Interviewer: An aspartate sits among exposed hydrophobic side chains on a helix of our target, a bacterial two-component response regulator.

The target sequence is: MIATEVKILVVEDENIVAMDIKCMLMKLGYDVLGVVSNGEHAVKQAEIMSPDLILMDIIIKGSIDGIEAACRIRTKFKIPIIFLTAHSDQKTRQRAKMAEPNGYLLKPFHEAELDQVIKLSLGPKAN

The starting minibinder is: MSSSDEEEEFIEAFYALVEKLLENPDKFEEFIKELEGEFSPGEIELILAFYKYRKEKNKRLNQ

Modelled complex:
Amino acid sequence: MIATEVKILVVEDENIVAMDIKCMLMKLGYDVLGVVSNGEHAVKQAEIMSPDLILMDIIIKGSIDGIEAACRIRTKFKIPIIFLTAHSDQKTRQRAKMAEPNGYLLKPFHEAELDQVIKLSLGPKAN
Amino acid sequence: MSSSDEEEEFIEAFYALVEKLLENPDKFEEFIKELEGEFSPGEIELILAFYKYRKEKNKRLNQ
């Protein structure tokens, strides 16, 4: 079997939310490489797993948040990052924009919104 | 369950069950009684937590 599925790493620290995201991705035909719950682990797993794309919750437990994790990953790798965000203060929104992510999803979101942002963030697969 | 394939199958079953609950709110208690024959109390708690989450999510998406 030739594997052609997009490989996605999910960074989310709420188990029920992570389960919902994983279900949506699987239904859409994406390969979920893993779910991690803190920013340091996300940086490590991006190195180890080499995902095609990362869904990164901005607010996660641990010593670094999703924005800082994204910055560290982008310093080393060209992996597209989509932030998952809820309503947040203006300071946090500004920090997120300065990290120049490949896309945003405002929680909650539909499967169709998730699929659209993923495809836009990946662009042509060869690129 | 020790393999990722079994976890994925379990998650897919949860998703399908929760979709049935969301589509048939008037049959909620009847459906829960059927689940008690197939799932442990801990598994049922997870199903209900996911159902509550999905119900709130759908409410917010429709606003």

How do they meet?

Designer: That aspartate, the target's D20, forms salt bridges with R54 and K57 on binder helix 3. Binder helix 1 lies along the target's K22, C23, M26 and K27. All structures and binding effects here are computed, not measured.

Interviewer: Is the R54Y/R60Q/L61R candidate a stronger or weaker binder than the start?

Designer: Much weaker, the prediction says, with no reliable pose. It gives up R54's salt bridge and changes both residues resting on the target's P108 loop. Any of those changes could be responsible.

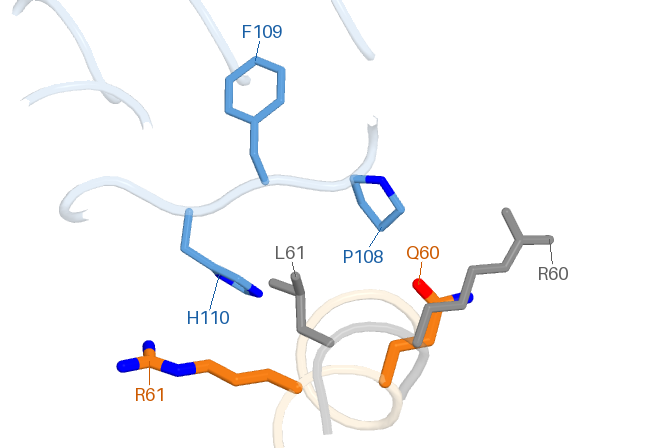
L61R and R60Q beside the target's P108, F109 and H110, with old side chains gray, new ones orange and target residues blue. The close-ups each come from a single predicted structure, whose polar contacts are dashed; a bond that most other predictions lack is treated as absent in the text.

Interviewer: Does E7T/F14W/R60F raise, lower or preserve binding?

Designer: It roughly preserves predicted binding, and we keep the start. E7 and F14 only graze the target, and their replacements make no lasting contact. F60 rests on the target's P108 as arginine does, suggesting that contact needs no charge.

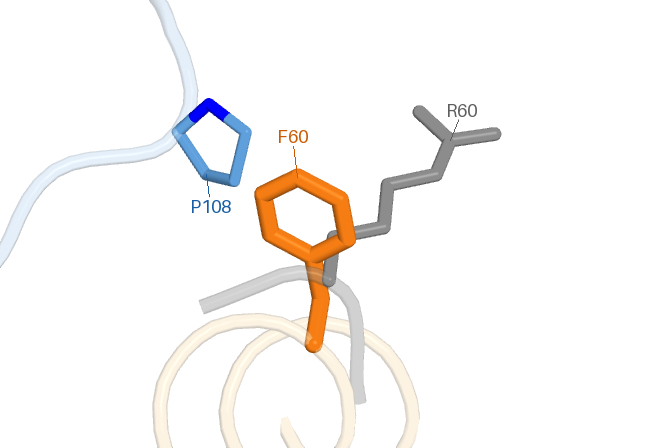
R60F beside the target's P108.

Interviewer: What is the impact of A49R/K57M/L61R?

Designer: Predicted binding falls sharply, and the pose becomes uncertain. Methionine cannot reproduce K57's salt bridge to D20 or its hydrogen bond to the target's F109 backbone. Arginines also arrive at two formerly nonpolar positions, so the blame cannot be assigned.

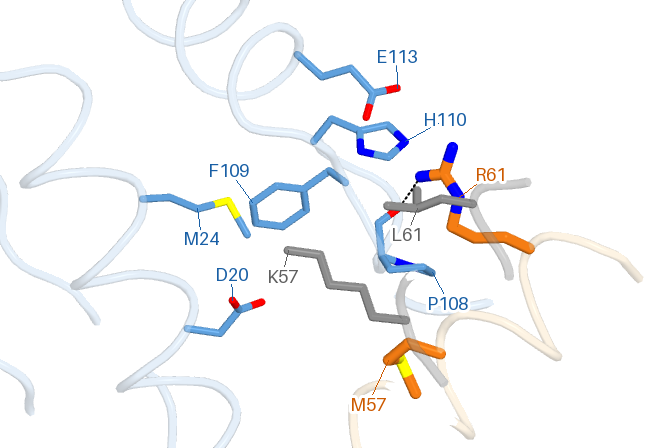
L61R and K57M near the target's D20, P108, F109 and H110.

Interviewer: Would E12M/F14I/A49Q be a gain or a loss?

Designer: A large predicted gain, and it becomes the best design so far. E12 touches the target's M26, whereas M12 covers C23 too, plausibly a better match for those sulfur-containing side chains. Q49 settles against the target's I16, which alanine hardly reaches. I14 still only brushes the target's M19, but the binder's I11 now packs there. No single mutation can claim the credit.

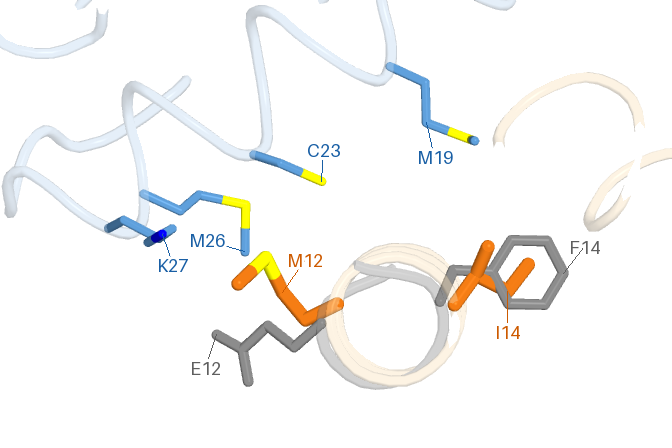
E12M and F14I near the target's M19, C23 and M26.

Interviewer: Against that design, is Y15R/L46M/R60Y stronger or weaker?

Designer: Weaker, by prediction. R15 keeps tyrosine's contacts with the target's C23 and K27, but loses a hydrogen bond to E111 and brings positive charge near K27, probably causing repulsion. Position 46 also loosens its hold on the target's M19, while Y60 stays on P108.

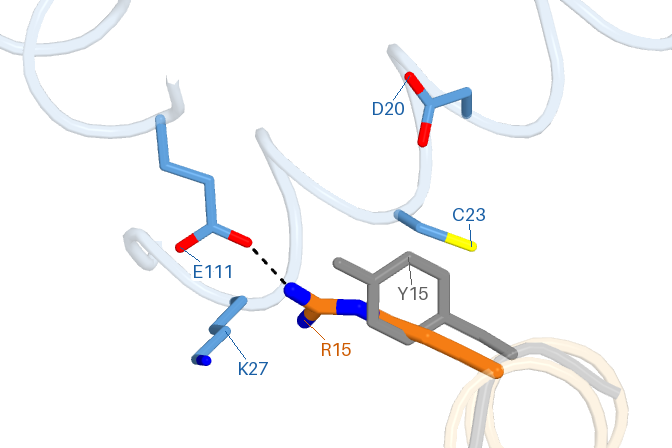
Y15R among the target's C23, K27 and E111.

Interviewer: Does E8M/R54W raise binding, lower it or leave it alone?

Designer: It lowers predicted binding greatly. M8 retains the contacts with the target's K22 and M26, but W54 scarcely reaches D20. The lost salt bridge is the likelier cause, and new bonds from the binder's E7 to K22 and Y53 to D20 apparently cannot compensate.

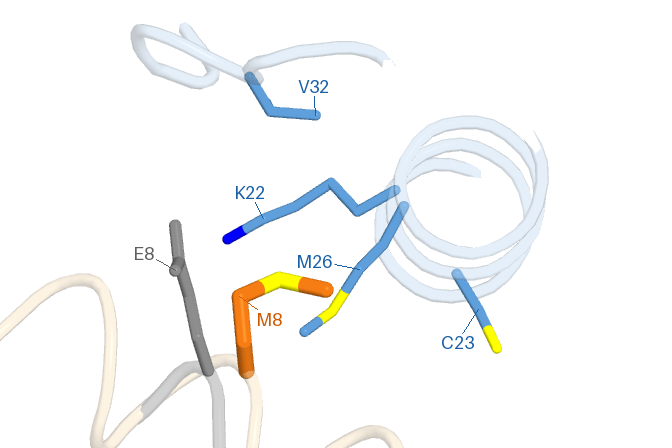
E8M beside the target's K22 and M26.

Interviewer: How does E8F/F50T/K57M affect binding strength?

Designer: It is predicted to drop steeply, with no dependable pose. F50 spans the target's I16, M19 and D20, and threonine is probably too small for that. A salt bridge to D20 goes as well, and position 8 loses its charge beside the target's K22.

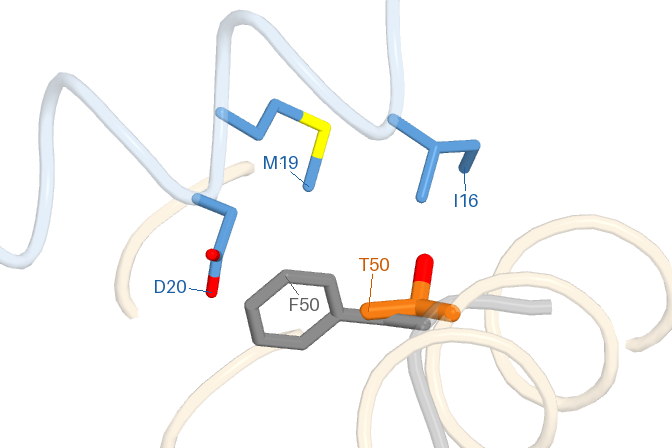
F50T facing the target's I16, M19 and D20.

Interviewer: Is A16N/Q49I a gain or a loss?

Designer: A predicted gain, so both mutations carry forward into the best design so far. Binder position 16 makes no stable contact either way. I49 meets the target's I16 as glutamine does, but offers a wholly nonpolar surface, which may explain the improvement. Meanwhile, the binder's I14 takes over from L46 against the target's M19.

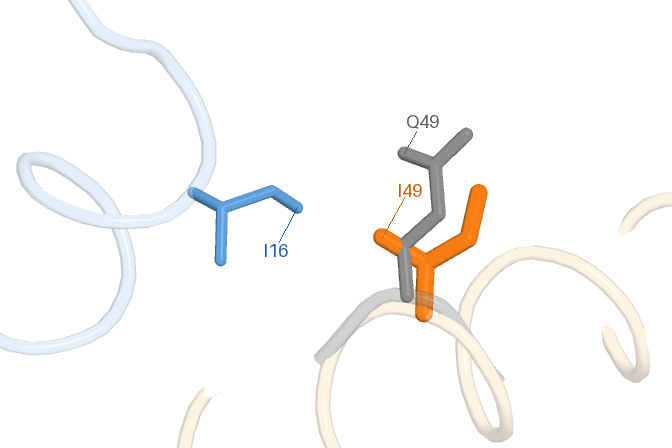
Q49I beside the target's I16.

Interviewer: Does L46I/R54Q/K57M make a stronger binder or a weaker one?

Designer: A far weaker one, as modelled. Q54 still hydrogen-bonds to D20, and M57 still leans on the target's P108, but both salt bridges vanish. Position 46 is marginal before and after, so I infer that D20 favors charged partners over a neutral hydrogen bond.

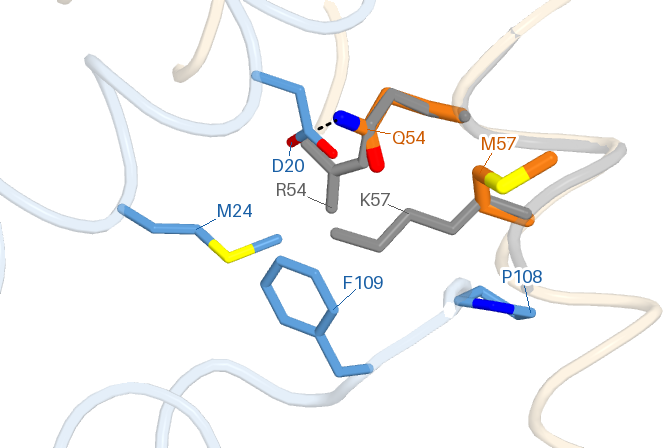
K57M and R54Q near the target's D20 and P108.

Interviewer: Is binding raised, lowered or preserved by E8D/M12S/K57H?

Designer: Lowered considerably, in the prediction. D8 keeps a salt bridge to the target's K22, but little S12 gives up C23 and hardly reaches M26. H57 touches the target's P108 and bonds to the F109 backbone, yet no longer bridges to D20. Lost packing and lost charge may both matter.

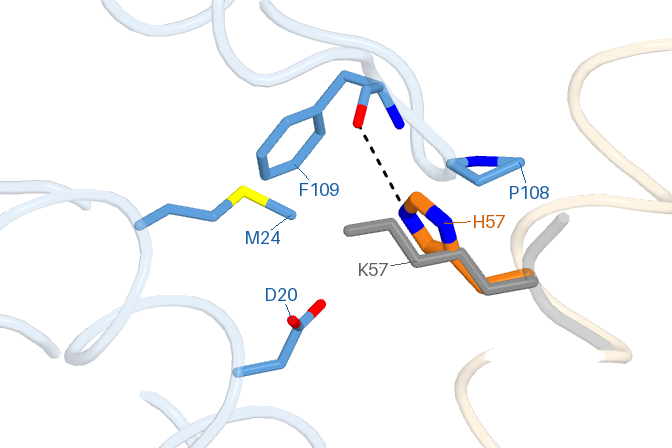
K57H near the target's D20, P108 and F109.

Interviewer: What does E8L/Y15L/I49Y do to binding strength?

Designer: Computed binding decreases heavily, and no trustworthy pose emerges. Leucine cannot form E8's salt bridge to the target's K22, Y15's ring leaves C23, and a bulkier residue faces the target's I16. Without a pose, these remain suspects only.

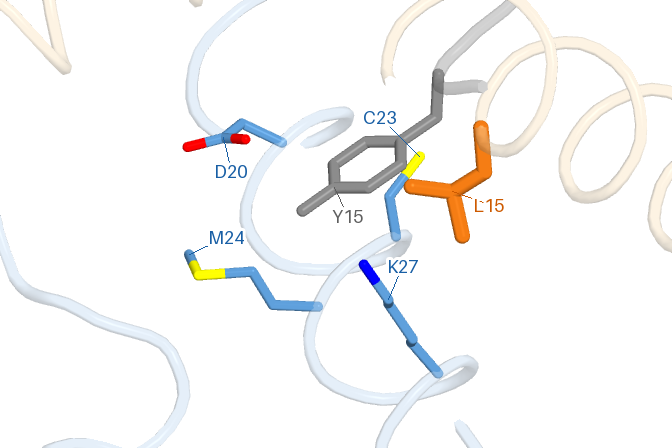
Y15L near the target's C23, M24 and K27.

Interviewer: Would F50L/Y53F/L61K be a gain or a loss?

Designer: A large predicted loss. L50 only skims the target's I16, M19 and D20, where phenylalanine sits snugly. F53 keeps its packing but lacks the hydroxyl that bonds to D20. K61 gains a salt bridge to the target's E113 and a hydrogen bond to the P108 backbone, while giving up packing on P108 and F109. Those polar additions seem insufficient to offset the losses.

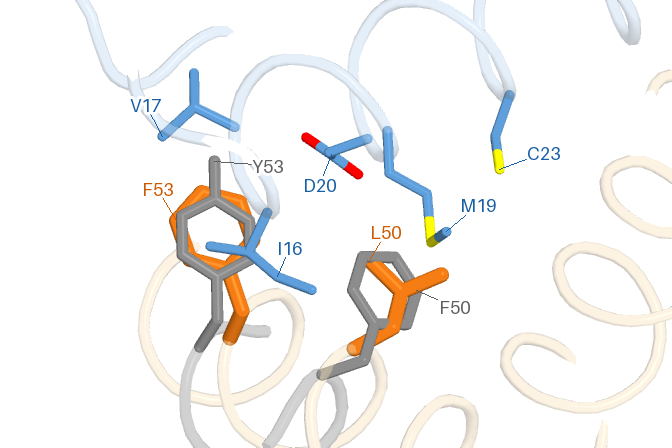
Y53F and F50L against the target's I16, V17, M19 and D20.

Interviewer: Stronger or weaker with F50Y/R54F/L61K?

Designer: Predicted to be much weaker, without a credible pose. Position 50 keeps a ring but adds a hydroxyl, R54's salt bridge disappears, and position 61 becomes charged. We cannot tell whether tyrosine alone would be tolerated.

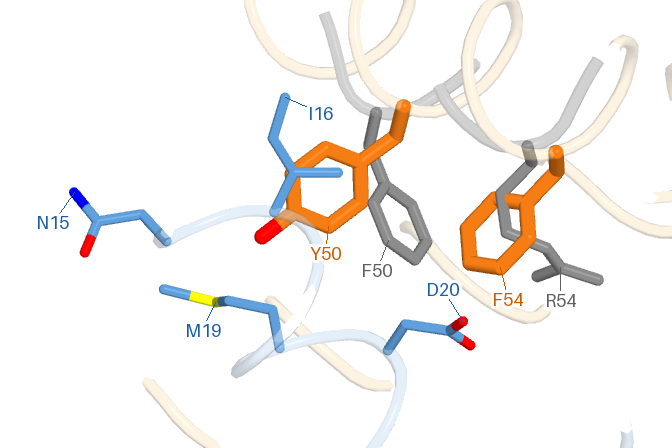
F50Y and R54F near the target's I16, M19 and D20.

Interviewer: Does M12K/F50K/R54H raise, lower or preserve binding?

Designer: It lowers predicted binding drastically, again leaving the placement unresolved. Lysines replace the residues covering the target's C23 and M26, and its I16 and M19. Burying charge there is probably costly, and mostly neutral histidine is a poor substitute for arginine beside D20.

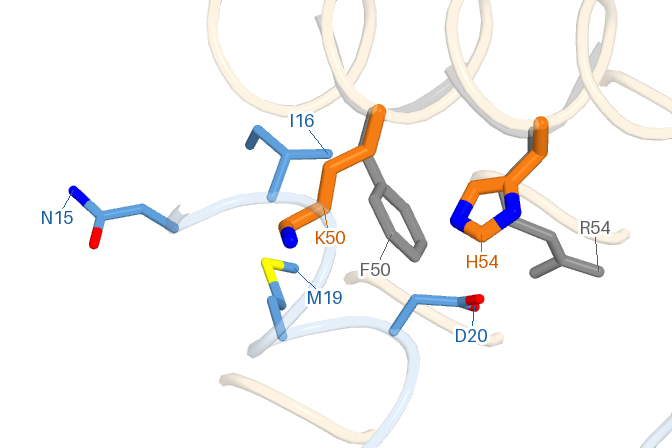
F50K and R54H, laid onto the earlier design's pose, near the target's I16, M19 and D20.

Interviewer: What impact does I14Q/R60H/L61I have?

Designer: Predicted binding decreases greatly, though the contacts don't explain why. Q14 still meets the target's M19, H60 its P108, and I61 its P108, F109 and H110. Isoleucine's branching may suit the helix less well than leucine's, but that is conjecture.

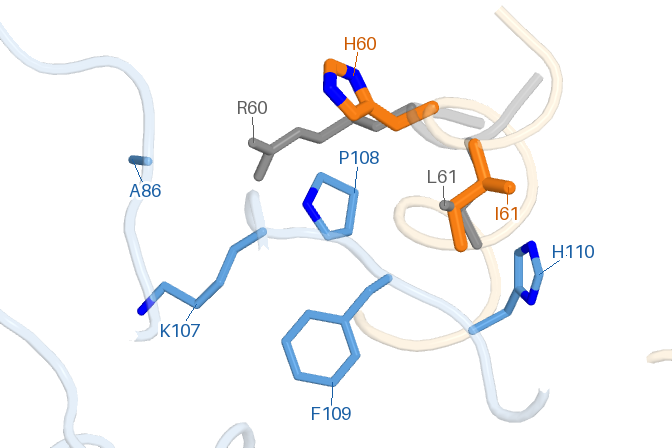
L61I and R60H beside the target's P108, F109 and H110.

Interviewer: Is M1Q/E8N/I11H a gain or a loss?

Designer: A predicted gain, and all three mutations are kept. N8 trades a salt bridge with the target's K22 for a hydrogen bond, while still packing on K22 and M26. H11 gives up C23, stays against the target's M19 and K22, and also hydrogen-bonds to K22. The binder's Y15 picks up the target's M24, and position 1 remains out of steady contact. The paired bonds to K22 may be what helps, though neither is tested alone.

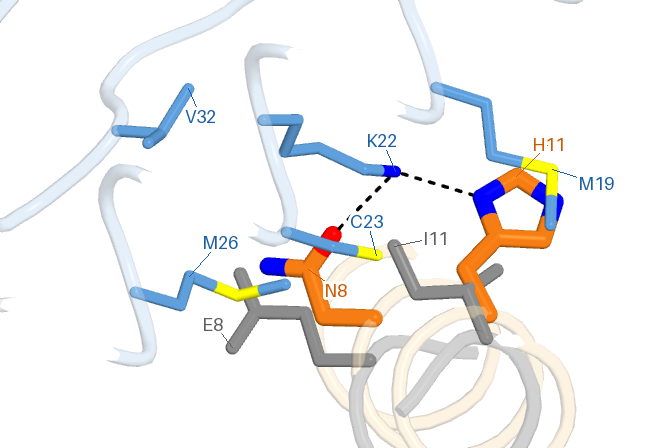
I11H and E8N near the target's M19, K22 and M26.

Interviewer: Which design is best overall?

Designer: That one, combining E12M/F14I, A16N/Q49I and M1Q/E8N/I11H. It is predicted to bind far better than the start, with a confidently modelled interface.

Its sequence is: QSSSDEENEFHMAIYNLVEKLLENPDKFEEFIKELEGEFSPGEIELILIFYKYRKEKNKRLNQ

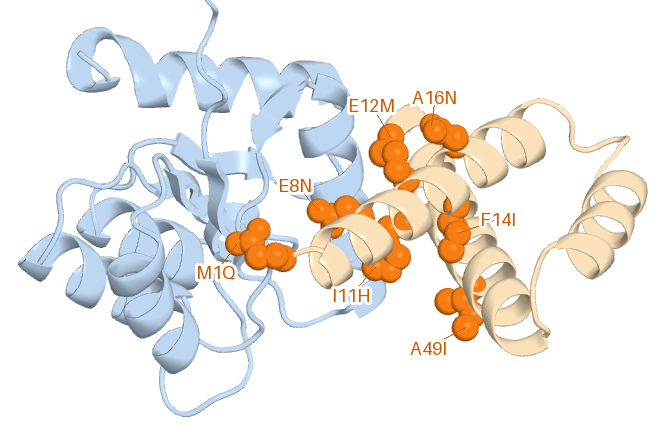
The whole final complex, with the target pale blue, the binder pale orange and side chains that differ from the start as orange spheres.

Interviewer: What does this target want from a binder?

Designer: The predictions favor positive partners for its D20, namely R54 and K57, supported by Y53's hydroxyl. Around them they favor nonpolar cover: F50 across the target's I16 and M19, I49 on I16, and L61 on the P108 to H110 loop. Position 60 appears more forgiving, since phenylalanine is tolerated there in one combination.

On binder helix 1, they favor methionine at 12 over the target's C23 and M26, isoleucine at 14 against M19, and tyrosine at 15 reaching C23, M24 and E111. Neutral hydrogen-bonding side chains at 8 and 11 suit the target's K22, while the binder's E19 pairs with K27.

They argue against removing either charge beside D20, shrinking positions 12 or 50, putting charge at 12, 50 or 61, and placing a positive side chain near the target's K27. Because the mutations come in groups, each preference is an inference.